User: The target is a plant bHLH transcription factor ACT-like domain-containing protein from Myrtoideae.

Target sequence: MANNTHRIRKKLANNTHRIRKRFALRRRKLQILQILANSKSVRKSSLVSDYLTNICKLKLKLEAIRREYSNLIAVKKRCLLLLENMREPKVKVQKIGDKFEVKVECERREDGLVSILEVLEEMGLDVLQATVSCDHFFSMEALVVAQDQALEASDVAQAILKAIEKQVGEDLVT

Starting nanobody, numbered sequentially along the chain: DVQLQASGGGSVQAGGSLRLSCVASQNVFTGGYAGWYRQVPGSQRERVALIIREYALYAGSVEGRFTISRDNAKNSIYLQMNNLKPEDSAVYYCRAGKGRSYWGQGTQVTVSS

Predicted structure:
């Protein structure tokens, strides 16, 4: 029992790290392309004055982007505070043939992903695909295949919800 | 080959209690899920109670009246059924899910008004 939990956590940590790396790399590709698109006039034919002008333009664009990012972060922070006041996790499971589409949104927890994947494994659900985000809140979309045809989507959803609610209870020490 | 043996059914008056037991021939209740289902003739099997890890799930119609428990040392699960109603009359099946699904043969519960 303890060895299974350790193996599950190691597998999940590796998958989470790989997913985060892929999103980070995608964002950096987009940033690099934006810089390259704006720097075409600077390459070989530019005088020193033209080069410095393009650098200033890029800096101004970057400052504008940073302001918008900061504004969006402030809005997101207010939205997250409103969601935390509800303290209600969202779990949706939909059966598609012999598979389940699982969507989870809840407060970020250190072992939240591990707990969900342990429940899925114990219910005999193999994860085919998963997308996970752990920024300000936990978000997961997964496609899983059932080994047991009699397993209902509502059972899966309730089991995941209980695992999430158990973790909330454990965090409330006082 | 895994065999699940369900027992404890019977006839009881409304408001009475029964305790169902299910014993497995192998260790299939540790590391997986287990539960009780019931079926009335002409209907699909419905989940009554399901236990996974330390979590227990119940159908809304039985919550507060039924309690599922698991004893891994005895390869057994139990269903304590209190305040029984005529609507609870059915054949009760135990189930274990570990790699695949295993079902017991069923035990009849009949609740008289």
């Amino acid at each position: 029992m303890a060895n299974n939990t350790h193996r599950i956590r190691k597998k999940l940590a590796n998958n989470t790290h790989r997913i985060r790396k892929r999103f980070a790399l995608r964002r950096r590709k987009l940033q690099i392309l934006q810089i390259l698109a704006n720097s075409k006039s600077v390459r070989k034919s530019s005088l020193v004055s033209d080069y410095l002008t393009n650098i200033c333009k890029l800096k101004l664009k970057l400052e504008a982007i940073r302001r918008e990012y900061s504004n969006l972060i402030a809005v997101k922070k207010r939205c997250l505070l409103l969601l935390e006041n509800m303290r209600e996790p969202k779990v949706k499971v939909q059966k598609i043939g012999d598979k389940f589409e699982v969507k989870v949104e809840c407060e970020r927890r250190e072992d939240g992903l591990v707990s969900i994947l342990e429940v899925l494994e114990e219910m005999g659900l193999d994860v085919l695909q998963a997308t996970v985000s752990c920024d300000h809140f936990f978000s997961m979309e997964a496609l899983v295949v059932a080994q047991d045809q009699a397993l209902e989507a509502s059972d899966v959803a309730q089991a995941i919800l209980k695992a999430i609610e158990k973790q909330v209870g454990e965090d409330l020490v006082t | 080959d895994v065999q699940l043996q369900a027992s404890g059914g019977g006839s009881v008056q409304a408001g009475g209690s029964l305790r169902l037991s299910c014993v497995a021939s192998q260790n299939v209740f540790t590391g997986g899920y287990a539960g009780w289902y019931r079926q009335v003739p002409g209907s699909q099997r419905e989940r009554v109670a399901l236990i996974i890890r330390e979590y227990a799930l119940y159908a809304g119609s039985v919550e507060g009246r039924f309690t599922i428990s698991r004893d891994n040392a005895k390869n057994s699960i139990y269903l304590q059924m209190n305040n029984l109603k005529p609507e609870d009359s059915a054949v009760y099946y135990c189930r274990a899910g570990k790699g695949r699904s295993y079902w017991g043969q069923g035990t009849q519960v009949t609740v008289s008004s």

Expert: Every structure here, and every gain, loss or lack of change, is a computed estimate rather than a measurement.

User: What does E54I do in the nanobody's CDR2?

Expert: E54 lies against the target's K166 and forms a salt bridge with it. The variant is predicted to bind worse, so the starting design remains the incumbent. The model finds no reliable placement for it, plausibly because isoleucine cannot pair with the lysine's charge.

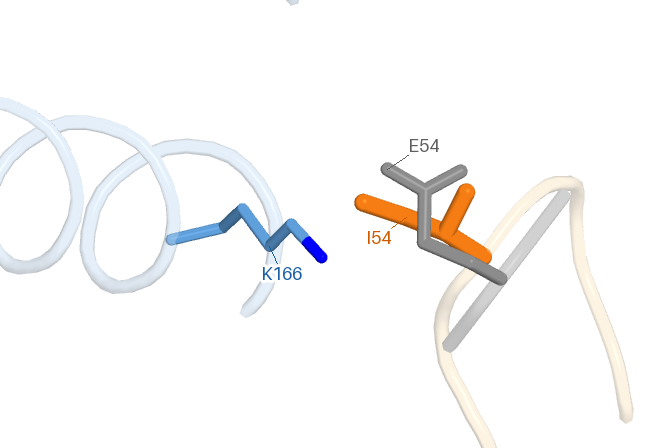
E54I is overlaid on the earlier pose near target K166, with the old side chain gray, the new one orange and target residues blue. Throughout, dashed lines are the polar contacts of just the one model drawn; the discussion ignores those that don't recur across predictions.

User: What about G32V, in CDR1?

Expert: G32 only grazes the target's E122. This variant is more likely to bind, by the model, and becomes the incumbent. Valine also just brushes E122, but that glutamate gains a backbone hydrogen bond from binder R53 and a salt bridge with framework R70. The benefit may therefore be indirect, through a shift in how the loops sit.

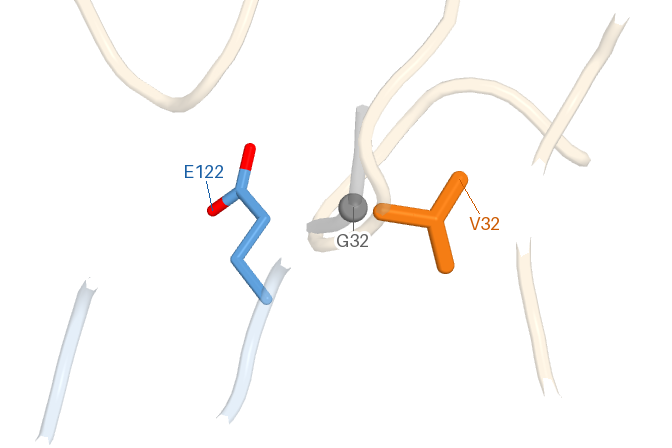
G32V is shown beside target E122.

User: With V32 in place, how does Y55R fare?

Expert: Y55, in CDR2, nestles against the target's helical residues V119, K162, A163 and K166. With arginine, the nanobody is predicted to bind far worse, and no dependable complex emerges. The mutation probably sacrifices the ring's packing while bringing positive charge close to the lysines.

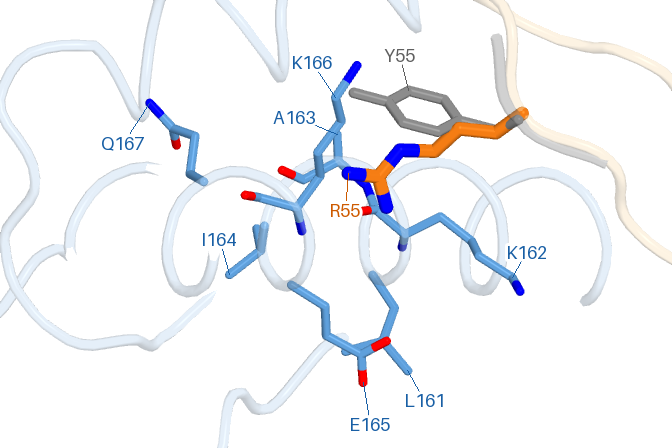
Y55R is overlaid on the earlier pose beside target residues L161 through Q167.

User: And R53H, in the same loop?

Expert: R53 rests against target E118, V119 and E122, with a salt bridge to E118 and a backbone hydrogen bond to E122. Histidine makes the nanobody far less likely to bind, by the model. Its placement is uncertain, but a shorter, mostly neutral side chain would be expected to suit this acidic patch poorly.

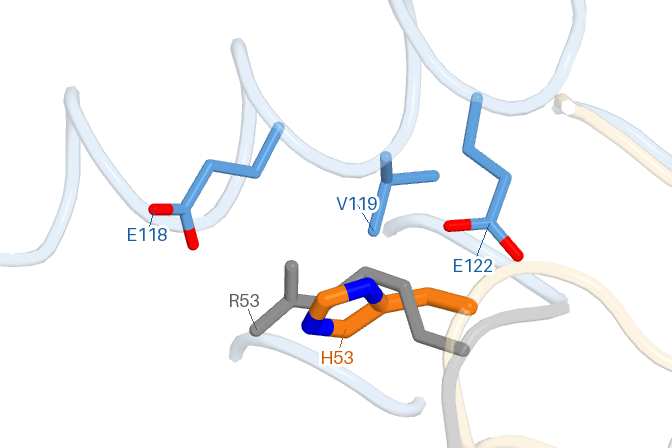
R53H is overlaid on the earlier pose with target E118, V119 and E122.

User: What happens with Y55E?

Expert: This replaces the ring lying against target V119, K162, A163 and K166. The variant is predicted to bind far worse than the incumbent and has no convincing pose. Glutamate could in principle pair with the lysines, so the result suggests that complementary charge cannot replace the tyrosine's broad packing surface.

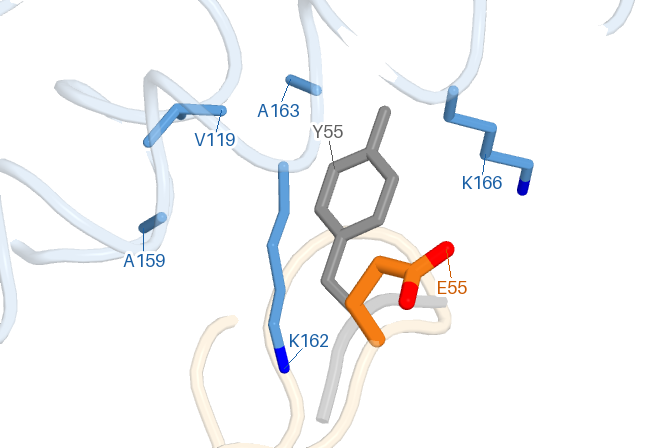
Y55E appears among target V119, A159, K162, A163 and K166.

User: How about R53N?

Expert: The arginine being replaced bridges to target E118 and also contacts V119 and E122. By the model, this variant is much less likely to bind. No trustworthy arrangement is found. Asparagine can form hydrogen bonds, but presumably lacks the reach and charge that these glutamates favor.

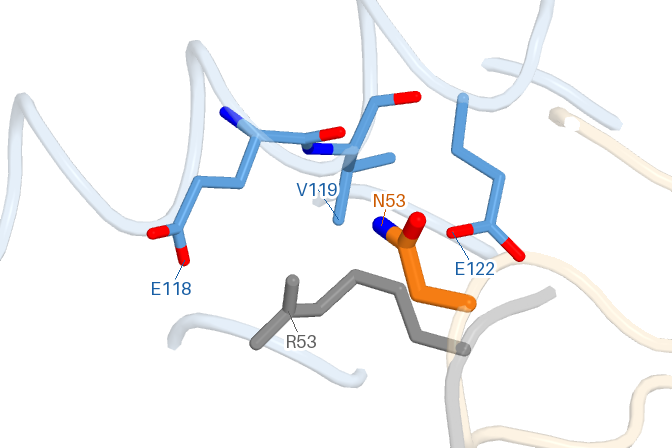
R53N is overlaid on the earlier pose near target E118, V119 and E122.

User: Back in CDR1, what does Y33N do?

Expert: Y33 leans on target M123 and L151, hydrogen bonds to D148, and shares a backbone-to-backbone hydrogen bond with E122. The variant is predicted to bind far worse, and the model cannot place it with confidence. Asparagine is probably too small to cover the hydrophobic residues and reach D148.

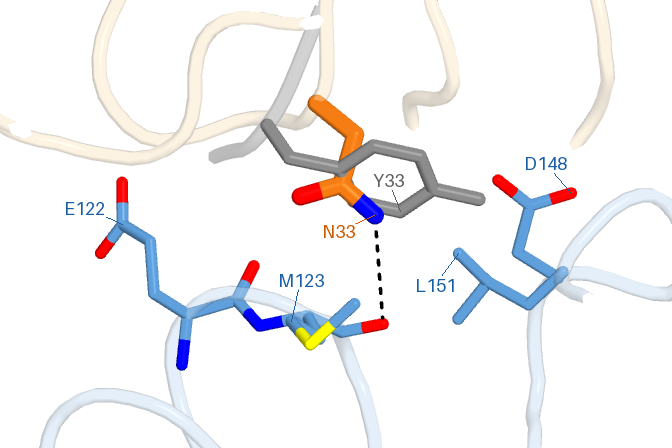
Y33N is shown with target E122, M123, D148 and L151.

User: And Y33L?

Expert: The same tyrosine is replaced, with its contacts to target E122, M123, D148 and L151. The leucine variant is predicted to bind worse, so Y33 stays. L33 keeps only the backbone bond to E122. Binder R53 and Y55 also lose touch with V119, and R70 loses its bridge to E122. New contacts form from binder R47, A56 and K98 to target D155, K162 and E121, respectively, but apparently do not compensate. Hydrophobicity alone seems insufficient here.

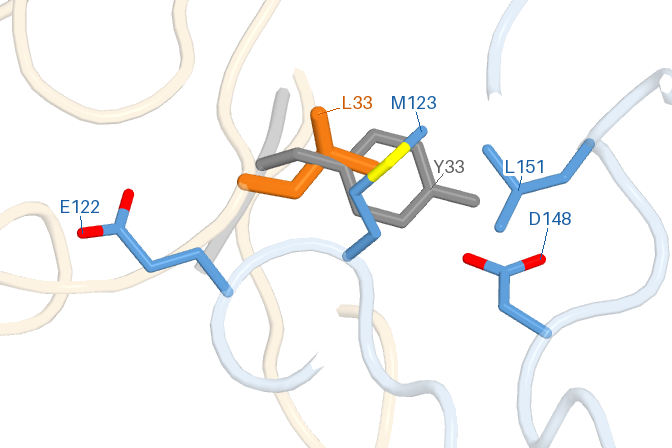
Y33L appears beside target E122, M123, D148 and L151.

User: What comes of V32N?

Expert: The incumbent's V32 makes only glancing contact with target E122. With asparagine, the nanobody is predicted to bind better, making this the new incumbent. N32 is just as marginal a partner for E122, and the contacts do not explain the gain.

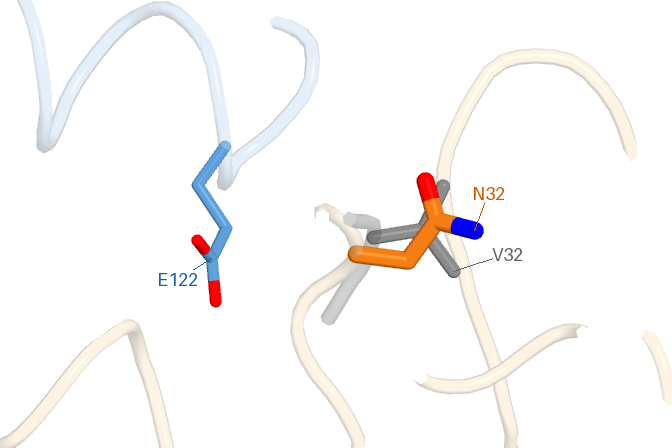
V32N is shown next to target E122.

User: Keeping N32, what about G31H next door?

Expert: G31 scarcely reaches target E122. The variant is less likely to bind, by the model. Histidine adds no real grip on E122, while binder L57 loses its packing against target D155. A bulkier residue may disturb the loop's shape enough to shift the interface.

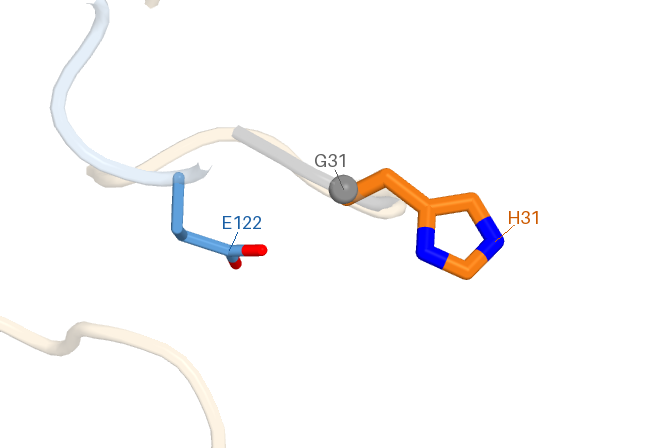
G31H is drawn with target E122.

User: How does R53N behave in the N32 background?

Expert: Here R53 still contacts target E118, V119 and E122, including the salt bridge to E118. The variant is again predicted to bind far worse, with no reliable pose. The change at position 32 evidently does not relieve the preference for a long, positive side chain at 53.

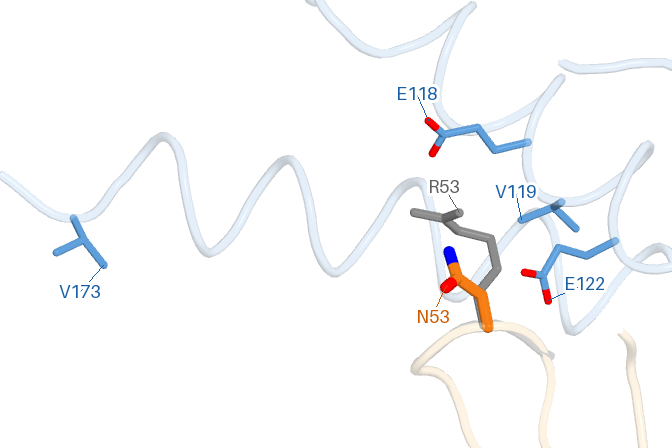
R53N appears with target E118, V119, E122 and V173.

User: What does L50F do in CDR2?

Expert: L50 sits against target D155. Phenylalanine leaves the nanobody far less likely to bind, by the model. The complex is too uncertain to read contacts from, though one possibility is that the rigid, larger ring does not fit the space leucine occupies.

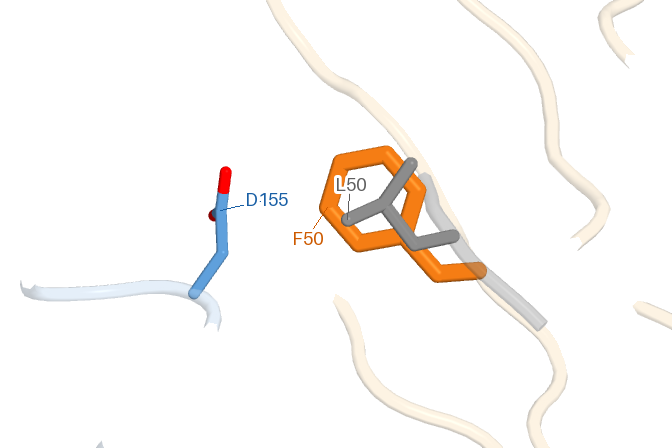
L50F is shown beside target D155.

User: And A56L, further along that loop?

Expert: A56 lightly brushes target K162. This variant is predicted to bind worse, so alanine is retained. Leucine engages K162 no more firmly, and the salt bridge between binder R70 and target E122 disappears. The extra bulk may nudge the nanobody without adding useful packing.

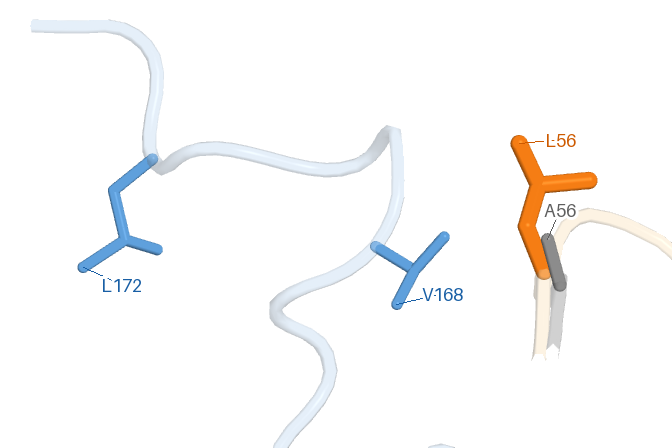
A56L is drawn with target V168 and L172.

User: What happens with N32Q?

Expert: N32 just skims target E122. The variant is about as likely to bind as the incumbent, by the model, and N32 stays. Glutamine has the same faint contact, suggesting that the length of the amide side chain matters little here.

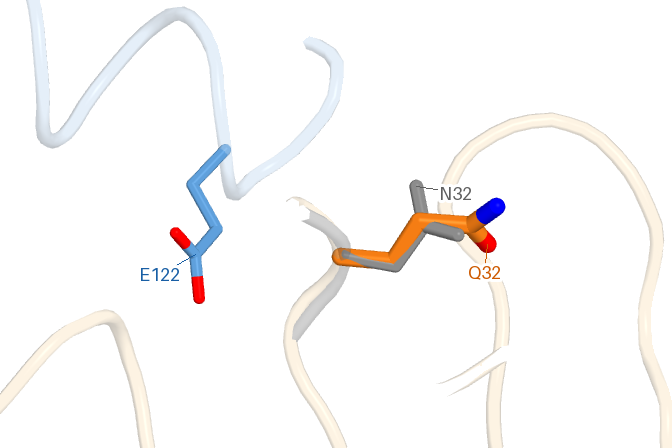
N32Q appears next to target E122.

User: In CDR3, how does R95V fare?

Expert: R95 forms a salt bridge with target D148. The variant is predicted to bind about equally well, so the incumbent keeps its arginine. Valine has no consistent target contact, but binder N32 gains a backbone hydrogen bond to E122, and binder Y37 bonds to the backbone of target A150. These may offset the lost bridge, or the bridge may contribute little.

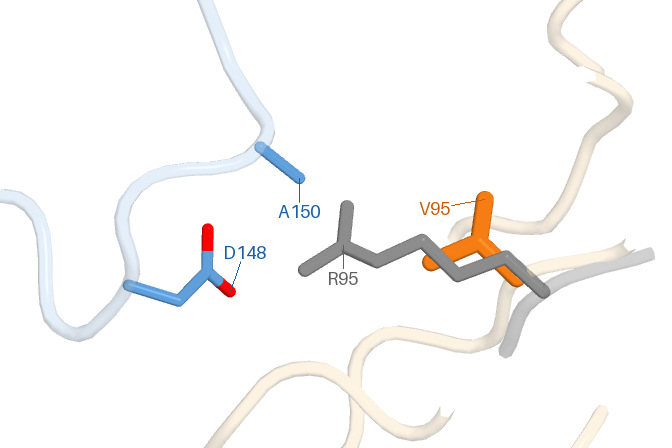
R95V is shown with target D148 and A150.

User: What about Y55D?

Expert: In this incumbent, Y55 lies against target V119, K162 and A163. By the model, aspartate makes binding far less likely. D55 touches K162 and forms a salt bridge with K166, while binder R53 gains a hydrogen bond to the backbone of target S115. The packing against V119 and A163 is gone, however. Together with the arginine and glutamate variants, this suggests that the ring's nonpolar surface matters more than either charge.

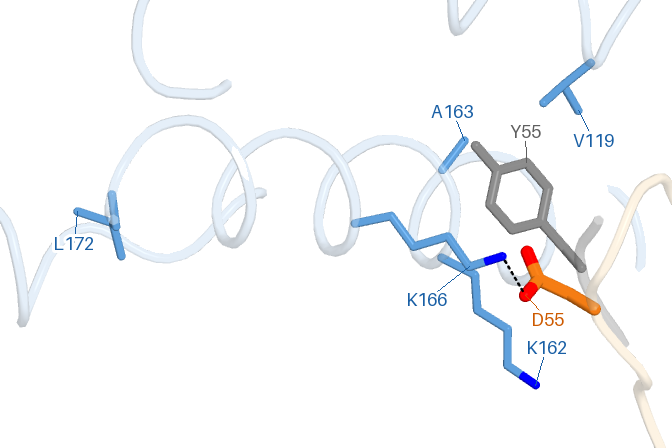
Y55D appears among target V119, K162, A163, K166 and L172.

User: What does G97F do in CDR3?

Expert: G97 hardly contacts target D148. The variant is predicted to bind better and takes over as the incumbent. F97 settles against Q147 and D148 in a target loop, probably adding contact surface where glycine has no side chain to offer.

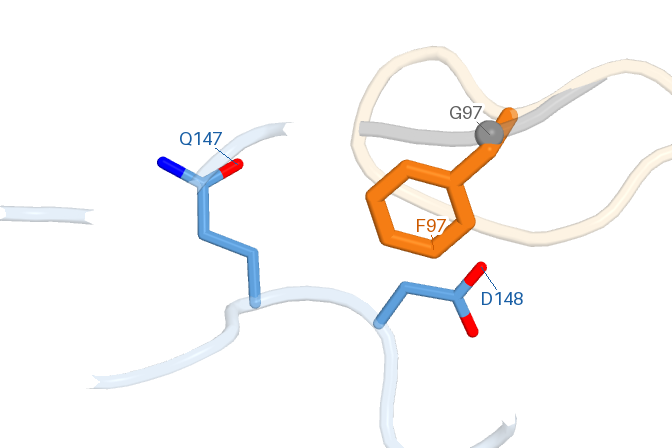
G97F is drawn beside target Q147 and D148.

User: With F97 included, how does R53K compare?

Expert: R53 contacts target E118, V119 and E122, bridging to E118 and making a backbone hydrogen bond to E122. Predicted binding is essentially unchanged, and the incumbent keeps R53. Lysine loses the V119 contact but preserves the interactions with both glutamates. Set against histidine and asparagine, this points to length and positive charge as the important features.

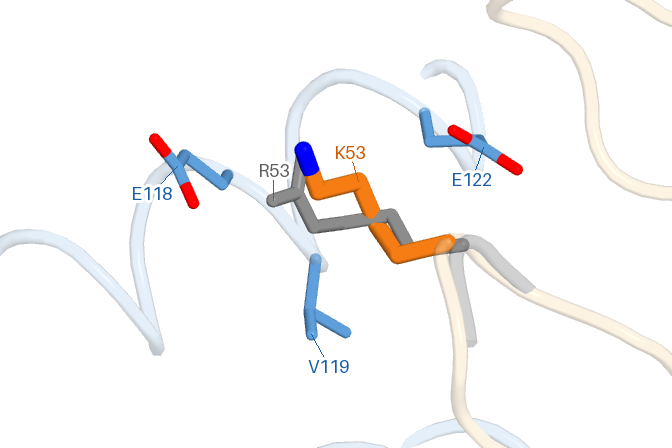
R53K is shown with target E118, V119 and E122.

User: Which design comes out best overall?

Expert: It is the incumbent carrying G32N, reached by way of valine, and G97F: DVQLQASGGGSVQAGGSLRLSCVASQNVFTGNYAGWYRQVPGSQRERVALIIREYALYAGSVEGRFTISRDNAKNSIYLQMNNLKPEDSAVYYCRAFKGRSYWGQGTQVTVSS

It is predicted to bind far better than the starting nanobody, with moderate confidence in the modelled interface.

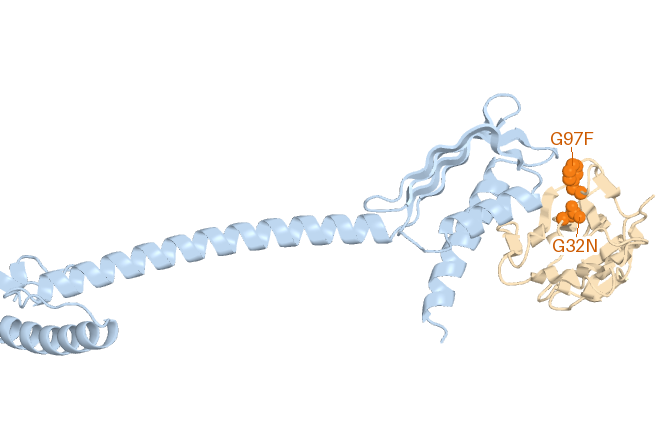
The whole final complex shows the target in pale blue and the binder in pale orange, with side chains that differ from the start as orange spheres.

User: What does this target want from a binder?

Expert: The predictions favor aromatic packing flanked by complementary charges. On the binder, tyrosine at 33 covers target M123 and L151 while bonding to D148, and tyrosine at 55 lies against V119, K162, A163 and K166. Position 53 favors arginine or lysine facing target E118 and E122. Glutamate at 54 pairs with target K166, and leucine at 50 fits against D155. Binder I52 and L57 add packing, and R47 and R70 add salt bridges, though no variant tests those positions.

Around this core, the model favors asparagine or glutamine at binder position 32, for reasons the contacts leave unclear, and phenylalanine at 97 against target Q147 and D148. Binder R95 appears replaceable, at least by valine. The predictions argue against charged residues at 55, smaller substitutes for the tyrosine at 33, shorter neutral residues at 53, isoleucine at 54, and the added bulk of G31H, L50F or A56L.